Engineer: A tyrosine stands out from a helix of our target, the ribosome-associated translation inhibitor RaiA from the Patescibacteria group. A 93-residue minibinder is modelled against it.

The target sequence: MNINIKGTGIELIPEIYNYLSKKLSALGKFVTDDDTGACANVEIGKTTNKQKNGEIFFTEINFTVRGIDSRVKAYGDSLMSSMDKAKDLALEKLRTEKDKLTSH

The starting binder: SLREILEEAAKKVLSASAKNLEKAVKDFIKVYKKVKKEDPELASEAKAILHLIFYNLDAKVEYYEENKDEEGISDEVIAIYKEAKKQIEKALN

Folding the sequences together gives this model.
């Protein structure tokens, strides 16, 4: 699975990029080897919106698996919590799509 | 494991209240320095985490300065976050 990451309001130096790529590699759990077009485009950063609850960090994942495009977005009180939430939402969508395929 | 200790220390910084932030940052920096000496392979990940903590603290300082009345945040609390950011930045050098 090809994973591309961009930062918003933060700089993704190589150490950060590699660390985030490792954490997001779990998205490949429900991707088969024959799906060579499978990809995820990840945006992670800080929002410019007022957030009364202090959740000013976000992660958005746009992903294509078996030619199906999906999008999840999560907010958090840290960059890492927003990423973990978005990753979990994406994994749940991928799990649900796999279940539909095996049910015919 | 040293990785689990590193990640737990980072989590404590990111979830700390202002009351606990100074201790959490000091504890993380100790773990970071130990990783740098003892595990060069993990040190790259530790540096990534240190930068992410810096970005988190920097964004929170900016947000609280712009929204302190709405958030009920005192200048004293903002100063605590600024000092934490400074200590993290110093450890990056």
């Amino acid at each position: 699975m090809n994973i591309n990451i961009k930062g918003t309001g933060i700089e993704l130096i190589p150490e950060i990029y590699n660390y985030l790529s490792k954490k997001l590699s779990a998205l490949g759990k429900f991707v088969t080897d024959d799906d060579t077009g499978a990809c995820a485009n990840v945006e992670i950063g800080k929002t410019t919106n007022k957030q009364k609850n202090g959740e000013i960090f976000f992660t958005e994942i746009n992903f294509t698996v078996r030619g199906i495009d999906s999008r999840v977005k999560a907010y958090g009180d840290s960059l890492m919590s927003s990423m973990d939430k978005a990753k979990d939402l994406a994994l749940e969508k991928l799990r649900t799509e796999k279940d539909k395929l095996t049910s015919h | 494991s040293l990785r689990e200790i590193l990640e737990e220390a980072a989590k404590k910084v990111l979830s700390a209240s202002a009351k606990n932030l100074e201790k959490a940052v000091k504890d993380f920096i100790k773990v970071y320095k130990k990783v740098k000496k003892e595990d060069p392979e993990l040190a790259s990940e530790a540096k990534a985490i240190l930068h992410l903590i810096f970005y988190n603290l920097d964004a929170k300082v900016e947000y609280y300065e712009e929204n302190k009345d709405e958030e009920g945040i005192s200048d004293e609390v903002i100063a605590i976050y600024k000092e934490a950011k400074k200590q993290i930045e110093k450890a990056l050098n």

What surrounds that tyrosine?

Analyst: It is the target's Tyr19, part of a hydrophobic patch with Ile16 and Met80. Beyond lie the target's loop residues Ile10 and Glu11, and a strand surface bearing Phe57 and Lys46. The binder lays its third helix along this site, with its first helix alongside. All structures and outcomes here come from computation, not from experimental measurement.

Engineer: Would you expect mutating the binder's Ile49 to Glu to loosen its hold?

Analyst: No, the predicted hold is about the same, so the starting design remains the current lead. Ile49 rests against the target's Tyr19. Glu keeps that contact and adds a hydrogen bond to it, but small contacts elsewhere with the target's Met80 and Phe57 disappear, perhaps cancelling any benefit.

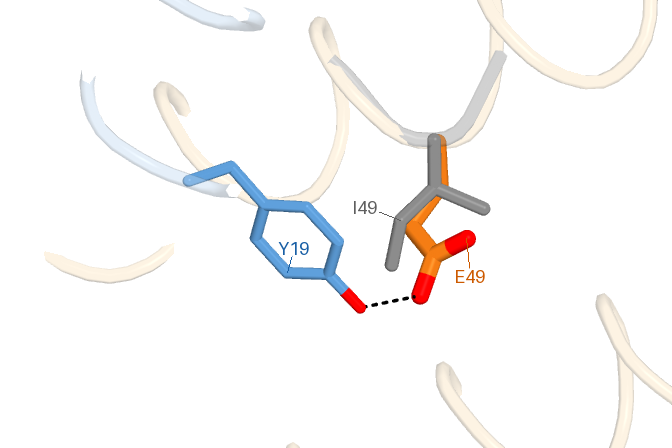
Ile49 to Glu beside target Tyr19, with the old side chain gray, the new one orange and target residues blue. Only one of the repeated predictions is pictured each time, with dashes for its possible hydrogen bonds; the description keeps to bonds found in a majority of the models.

Engineer: Is Lys60 to Glu predicted to improve on the current lead?

Analyst: No, it is a step backward. Lys60 lies against the target's Phe57 and hydrogen-bonds to the backbone of its Asp77, while Glu hardly reaches either. Lysine's long chain can cover a ring and still donate a hydrogen bond, which a shorter carboxylate cannot do.

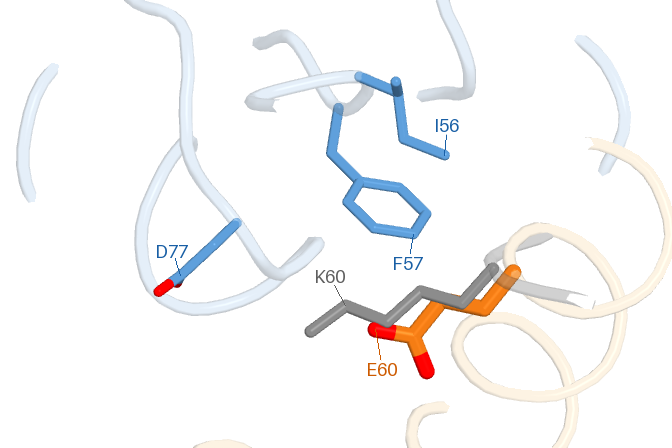
Lys60 to Glu, with target Ile56, Phe57 and Asp77.

Engineer: Does Glu45 to Tyr weaken the interaction?

Analyst: Yes, the modelled interaction weakens. Both side chains contact the target's Tyr19, but only Glu forms a salt bridge with its Lys22. Losing that charge pair is the likely cost.

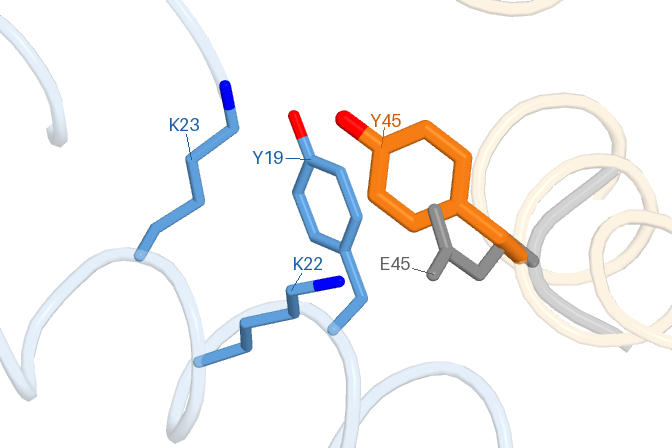
Glu45 to Tyr, with target Tyr19, Lys22 and Lys23.

Engineer: Do Tyr55 to Glu and Ala59 to Glu together make the binder stickier?

Analyst: No, it is predicted to be less sticky. Tyr55 nestles against the target's Ile10, Glu11 and Ile16 and hydrogen-bonds to the Glu11 backbone, whereas Glu only grazes them. Glu59 keeps alanine's contacts and gains a salt bridge to target Lys46, but binder Lys47 loses its bridge to target Glu15. A charge seems poorly suited to those isoleucines, though the two mutations cannot be judged separately.

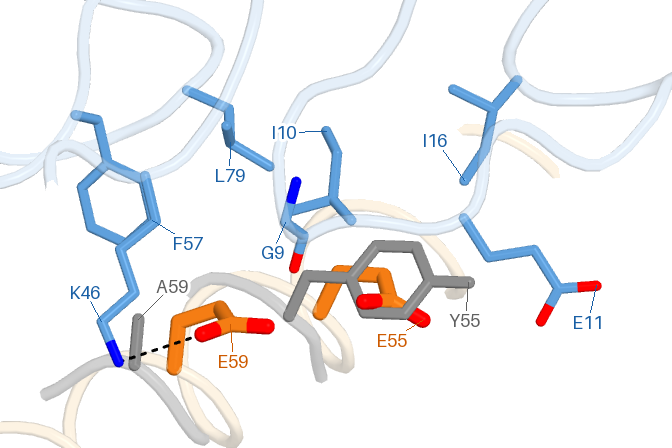
Tyr55 to Glu and Ala59 to Glu, with target Ile10, Glu11, Ile16, Lys46 and Phe57.

Engineer: Would you expect Ala59 to Gln with Glu71 to Trp to loosen the hold?

Analyst: No, the computed hold is essentially unchanged. Gln59 adds a hydrogen bond to target Lys46, and Trp71 reaches target Gln51 and Lys52, where Glu had no lasting contact. However, binder Tyr55 shifts from the target's Glu11 toward Phe57 and Leu79, and the binder's bridge to target Glu15 goes. Gains and losses may balance.

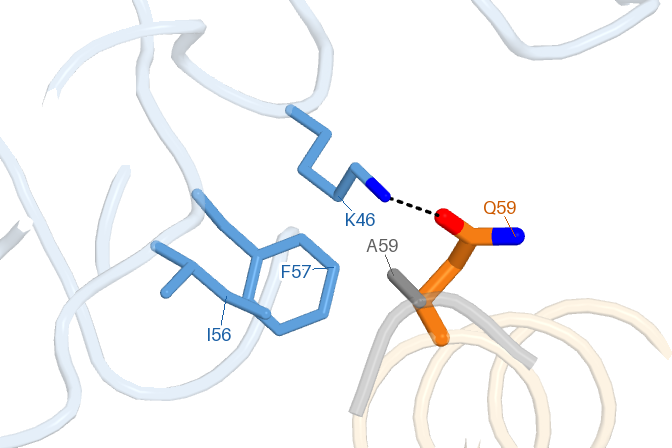
Ala59 to Gln, with target Lys46, Ile56 and Phe57.

Engineer: Is Ala10 to Met an improvement on the current lead?

Analyst: Yes, a predicted improvement, and this variant becomes the current lead. Ala10, on the binder's first helix, has no lasting contact with the target. Methionine reaches the target's Met80, so its long, flexible side chain probably extends the hydrophobic patch.

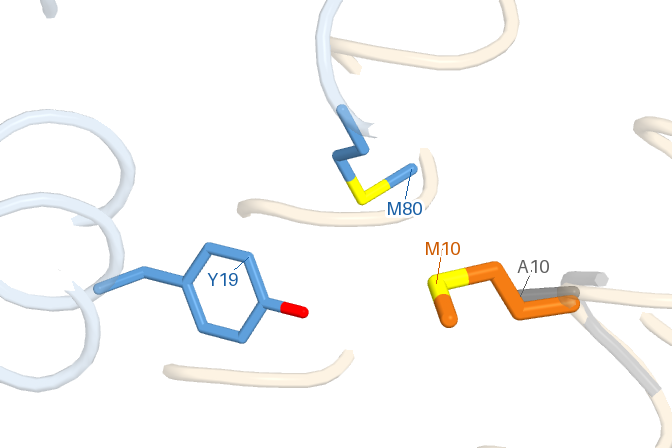
Ala10 to Met, with target Tyr19 and Met80.

Engineer: With Met10 in place, does Asn67 to Ser weaken the interaction?

Analyst: No, it is essentially unaffected in the prediction, and Asn stays. In this lead Asn67 holds nothing steadily, and Ser merely brushes target Lys50. Binder Tyr63 picks up contacts with the target's Gly54 and Gln51 backbone, without evident benefit.

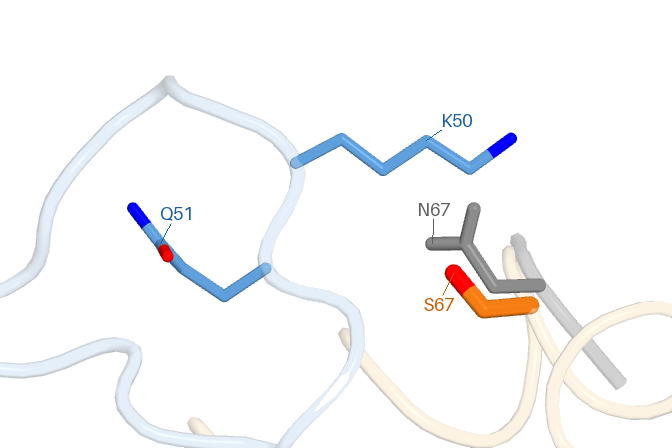
Asn67 to Ser, with target Lys50 and Gln51.

Engineer: Do Glu7 to Lys and Ala48 to Ile make the binder stickier?

Analyst: No, it is predicted to be far less sticky. Glu7 only skims target Lys23 in this lead, and Lys finds no partner. Ala48 fits against the target's Glu15, Ile16 and Tyr19, but Ile keeps only Tyr19, and the binder's neighbouring Lys47 and Ile49 lose their contacts. A branched side chain may wedge the helices apart, although this pair doesn't isolate that effect.

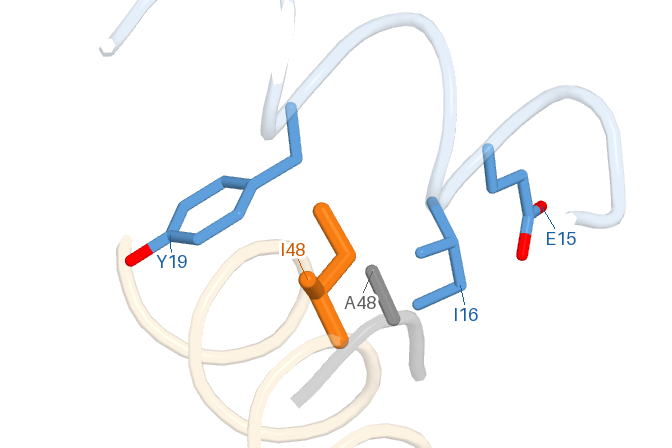
Ala48 to Ile, with target Glu15, Ile16 and Tyr19.

Engineer: Would you expect Glu7 to Lys with Glu62 to Tyr to loosen the hold?

Analyst: Yes, the modelled hold loosens greatly. Lys7 again has no steady partner. Glu62, on the third helix, forms a salt bridge with target Lys46, and Tyr offers nothing in its place. That loss is a plausible cause, but Lys7 may contribute.

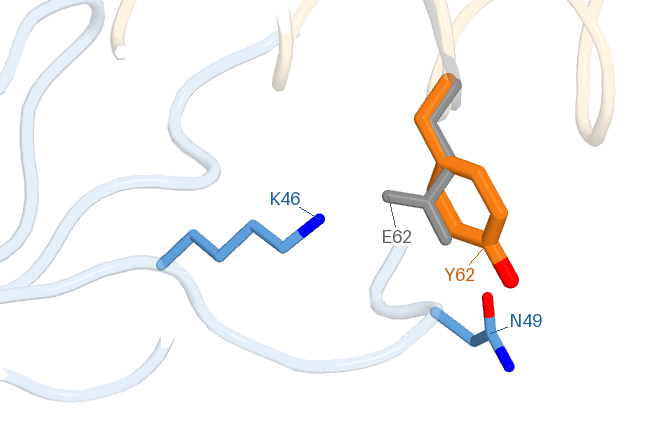
Glu62 to Tyr, with target Lys46 and Asn49.

Engineer: Is Glu7 to Arg, by itself, an improvement on the current lead?

Analyst: No, the two are predicted to be roughly equal. Arg gives up the faint contact with target Lys23 and makes no other. A positive charge seems tolerable here, which points suspicion toward the partner mutations of Lys7, though Arg is not Lys.

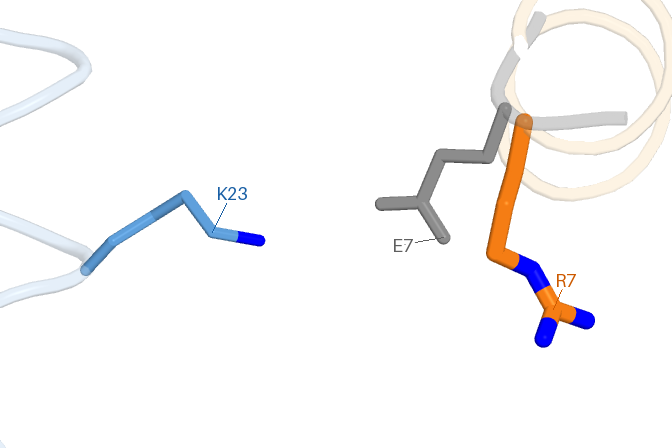
Glu7 to Arg, with target Lys23.

Engineer: Does Glu7 to Ile weaken the interaction?

Analyst: Yes, the computed interaction is weaker. Ile exchanges a glancing contact with target Lys23 for one with target Tyr19. Such marginal contacts don't explain the decline.

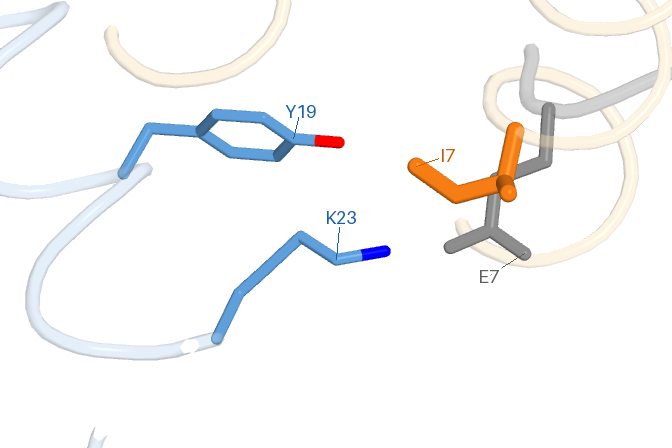
Glu7 to Ile, with target Tyr19 and Lys23.

Engineer: Do Glu45 to Ser and Tyr55 to Trp make the binder stickier?

Analyst: No, much less sticky, according to the prediction. Ser45 loses the target's Tyr19 and Lys22. Trp55 keeps target Ile10 and meets Phe57, but gives up Ile16 and the Glu11 backbone bond. The binder's links to target Glu15 also vanish. Ser is probably too short and Trp may be too bulky, but their shares of the loss are unknown.

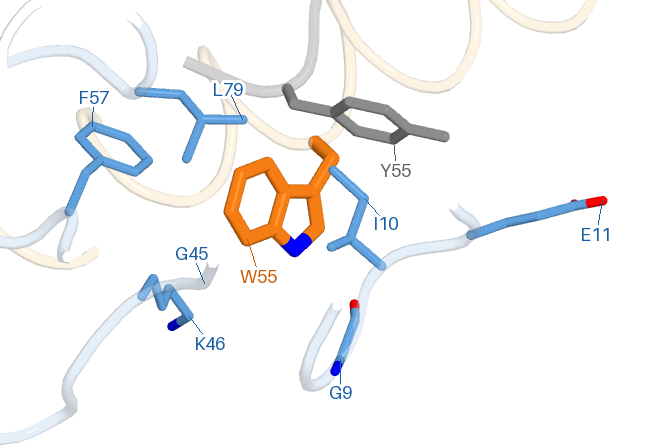
Tyr55 to Trp, with target Ile10, Glu11, Phe57 and Leu79.

Engineer: Would you expect His51 to Tyr with Ala59 to Gly to loosen the hold?

Analyst: No, the predicted hold tightens, and both mutations join Met10 in the current lead. Tyr51 covers the target's Ile13 and Ile16, as His did. Gly59 largely withdraws from target Lys46 and Phe57, while binder Asp58 gains a salt bridge to Lys46 and binder Asn56 loses some packing. The larger ring may suit the isoleucines, or glycine may let the helix settle differently. Neither can take the credit alone.

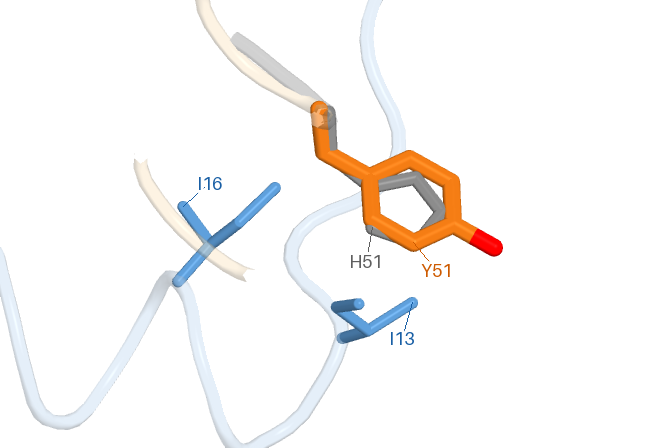
His51 to Tyr, with target Ile13 and Ile16.

Engineer: Is Tyr51 to Ile an improvement on this new lead?

Analyst: No, it is computed to be about equal, so Tyr stays. Ile touches the same target residues, Ile13 and Ile16. That suggests nonpolar surface is enough here, with no need for a ring or hydroxyl.

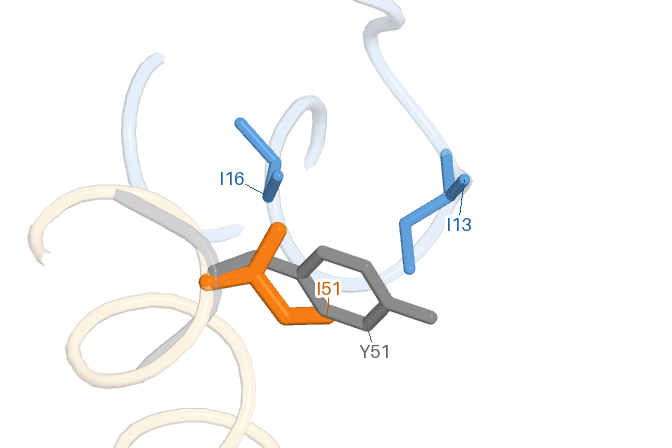
Tyr51 to Ile, with target Ile13 and Ile16.

Engineer: Does Glu66 to Asp weaken the interaction?

Analyst: No, the prediction hardly moves. Although position 66 is on the binder's third helix, neither acid engages the target, so shortening it probably matters little.

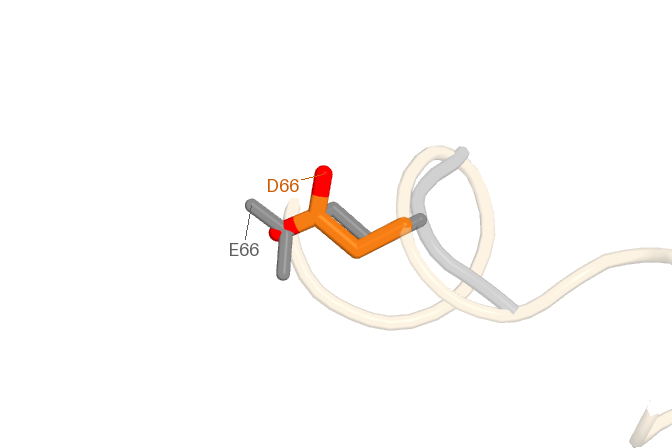
Glu66 to Asp, with no target residue close enough to draw.

Engineer: Does Arg3 to Leu make the binder stickier?

Analyst: No, it is modelled as about equally sticky. Neither residue has a steady target contact at this spot on the first helix. Binder Glu7 gains bonds to target Tyr19 and Lys23, while binder Leu52 loses target Ile16 and Met80, apparently an even trade.

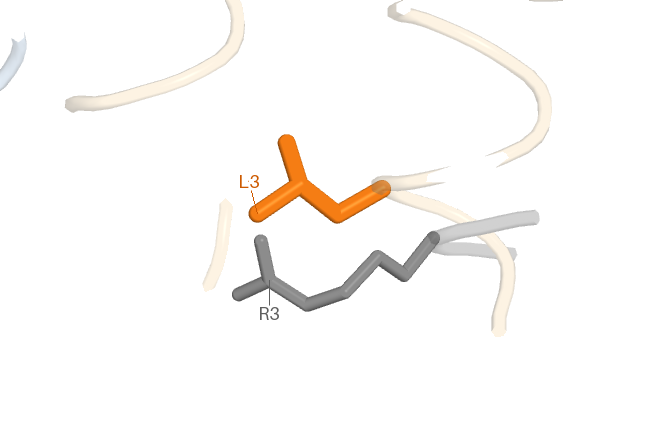
Arg3 to Leu, with no target residue close enough to draw.

Engineer: Would you expect Glu45 to Asp with Tyr55 to Met to loosen the hold?

Analyst: No, the expected hold is much the same, and the lead is unchanged. Asp45 preserves the contact with target Tyr19 and the bridge to Lys22. Met55 trades the target's Glu11 for Leu79 while keeping Ile10. Binder Glu7 gains contacts, and bridges from binder Asp58 and Glu70 lapse. The pair suggests that a shorter acid can serve at 45, and that the backbone bond from 55 is dispensable in this setting.

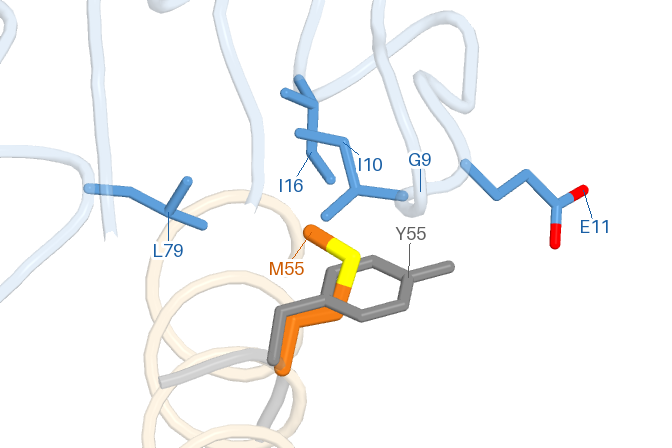
Tyr55 to Met, with target Ile10, Glu11, Ile16 and Leu79.

Engineer: Is Ser44 to Asp an improvement on the current lead?

Analyst: No, they are roughly level in the prediction. Ser44 scarcely meets target Glu15. Asp presses against it but brings like charges together, so repulsion may offset the added contact.

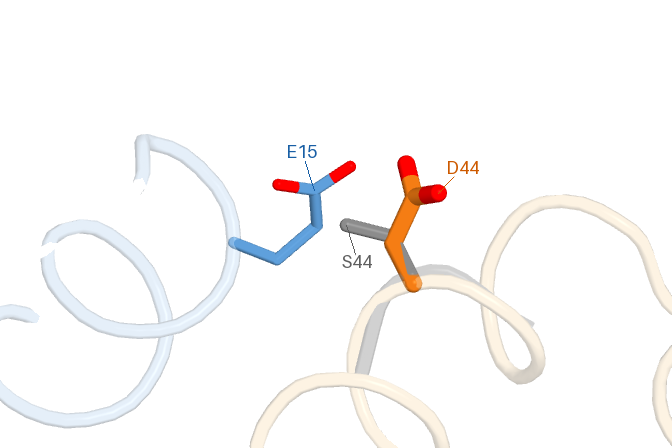
Ser44 to Asp, with target Glu15.

Engineer: Do Ile49 to Phe and Asn56 to Lys weaken the interaction?

Analyst: Yes, the predicted interaction weakens sharply. Phe49 leaves the target's Tyr19 for Met80. Lys56 still touches target Ser78 but loses asparagine's hydrogen bond to the Leu79 backbone. The binder's Glu45, Leu52 and Tyr55 shed contacts too, suggesting that one or both larger side chains disturb how the helix sits.

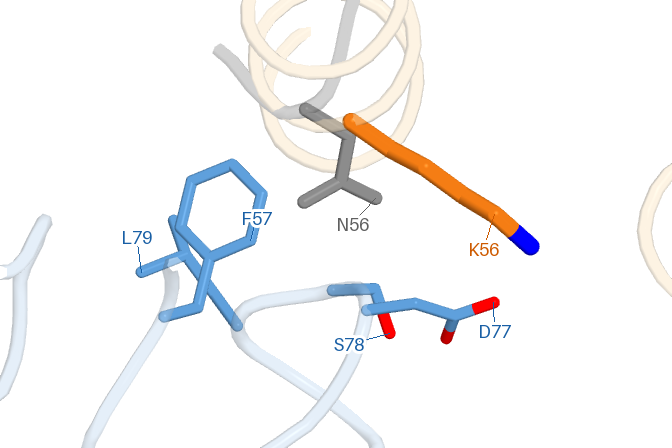
Asn56 to Lys, with target Phe57, Asp77, Ser78 and Leu79.

Engineer: Which design comes out best overall?

Analyst: The one carrying Ala10 to Met, His51 to Tyr and Ala59 to Gly. It is predicted to bind far better than the start, with a confidently modelled interface. Met10's contact with target Met80 is not a steady feature of this final model, so that explanation remains tentative.

Its sequence: SLREILEEAMKKVLSASAKNLEKAVKDFIKVYKKVKKEDPELASEAKAILYLIFYNLDGKVEYYEENKDEEGISDEVIAIYKEAKKQIEKALN

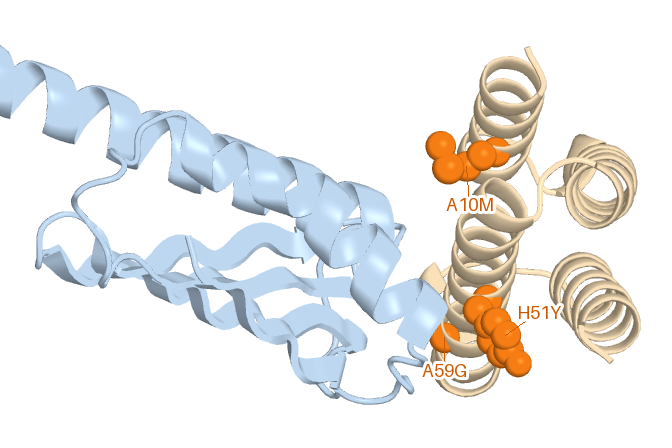
The final complex, with the target pale blue, the binder pale orange and the side chains that differ from the start as orange spheres.

Engineer: So what does this target want from a binder?

Analyst: The predictions favor a helix fitted closely to the target's Ile16, Tyr19 and Met80. On the binder, that means a small Ala48, Leu52 in the middle, Tyr or Ile at 51, and Met10 on the neighbouring helix. Position 49 accepts Ile or Glu against target Tyr19, and 55 appears to suit Tyr or Met against target Ile10. Gly59 is favored in combination with Tyr51.

Around that core, they favor an acid at binder position 45 for target Lys22, and Lys60 for the target's Phe57 and Asp77 backbone. The best model also pairs binder Asn56 with the target's Leu79 backbone, binder Lys47 with target Glu15, and binder Asp58 and Glu62 with target Lys46.

They argue against Glu at binder position 60, Tyr at 45 and Ile at 7. With less certainty, since the evidence comes from paired mutations, they also disfavor extra bulk at 48, Phe at 49, Glu or Trp at 55, Lys at 56 and removal of the acid at 62.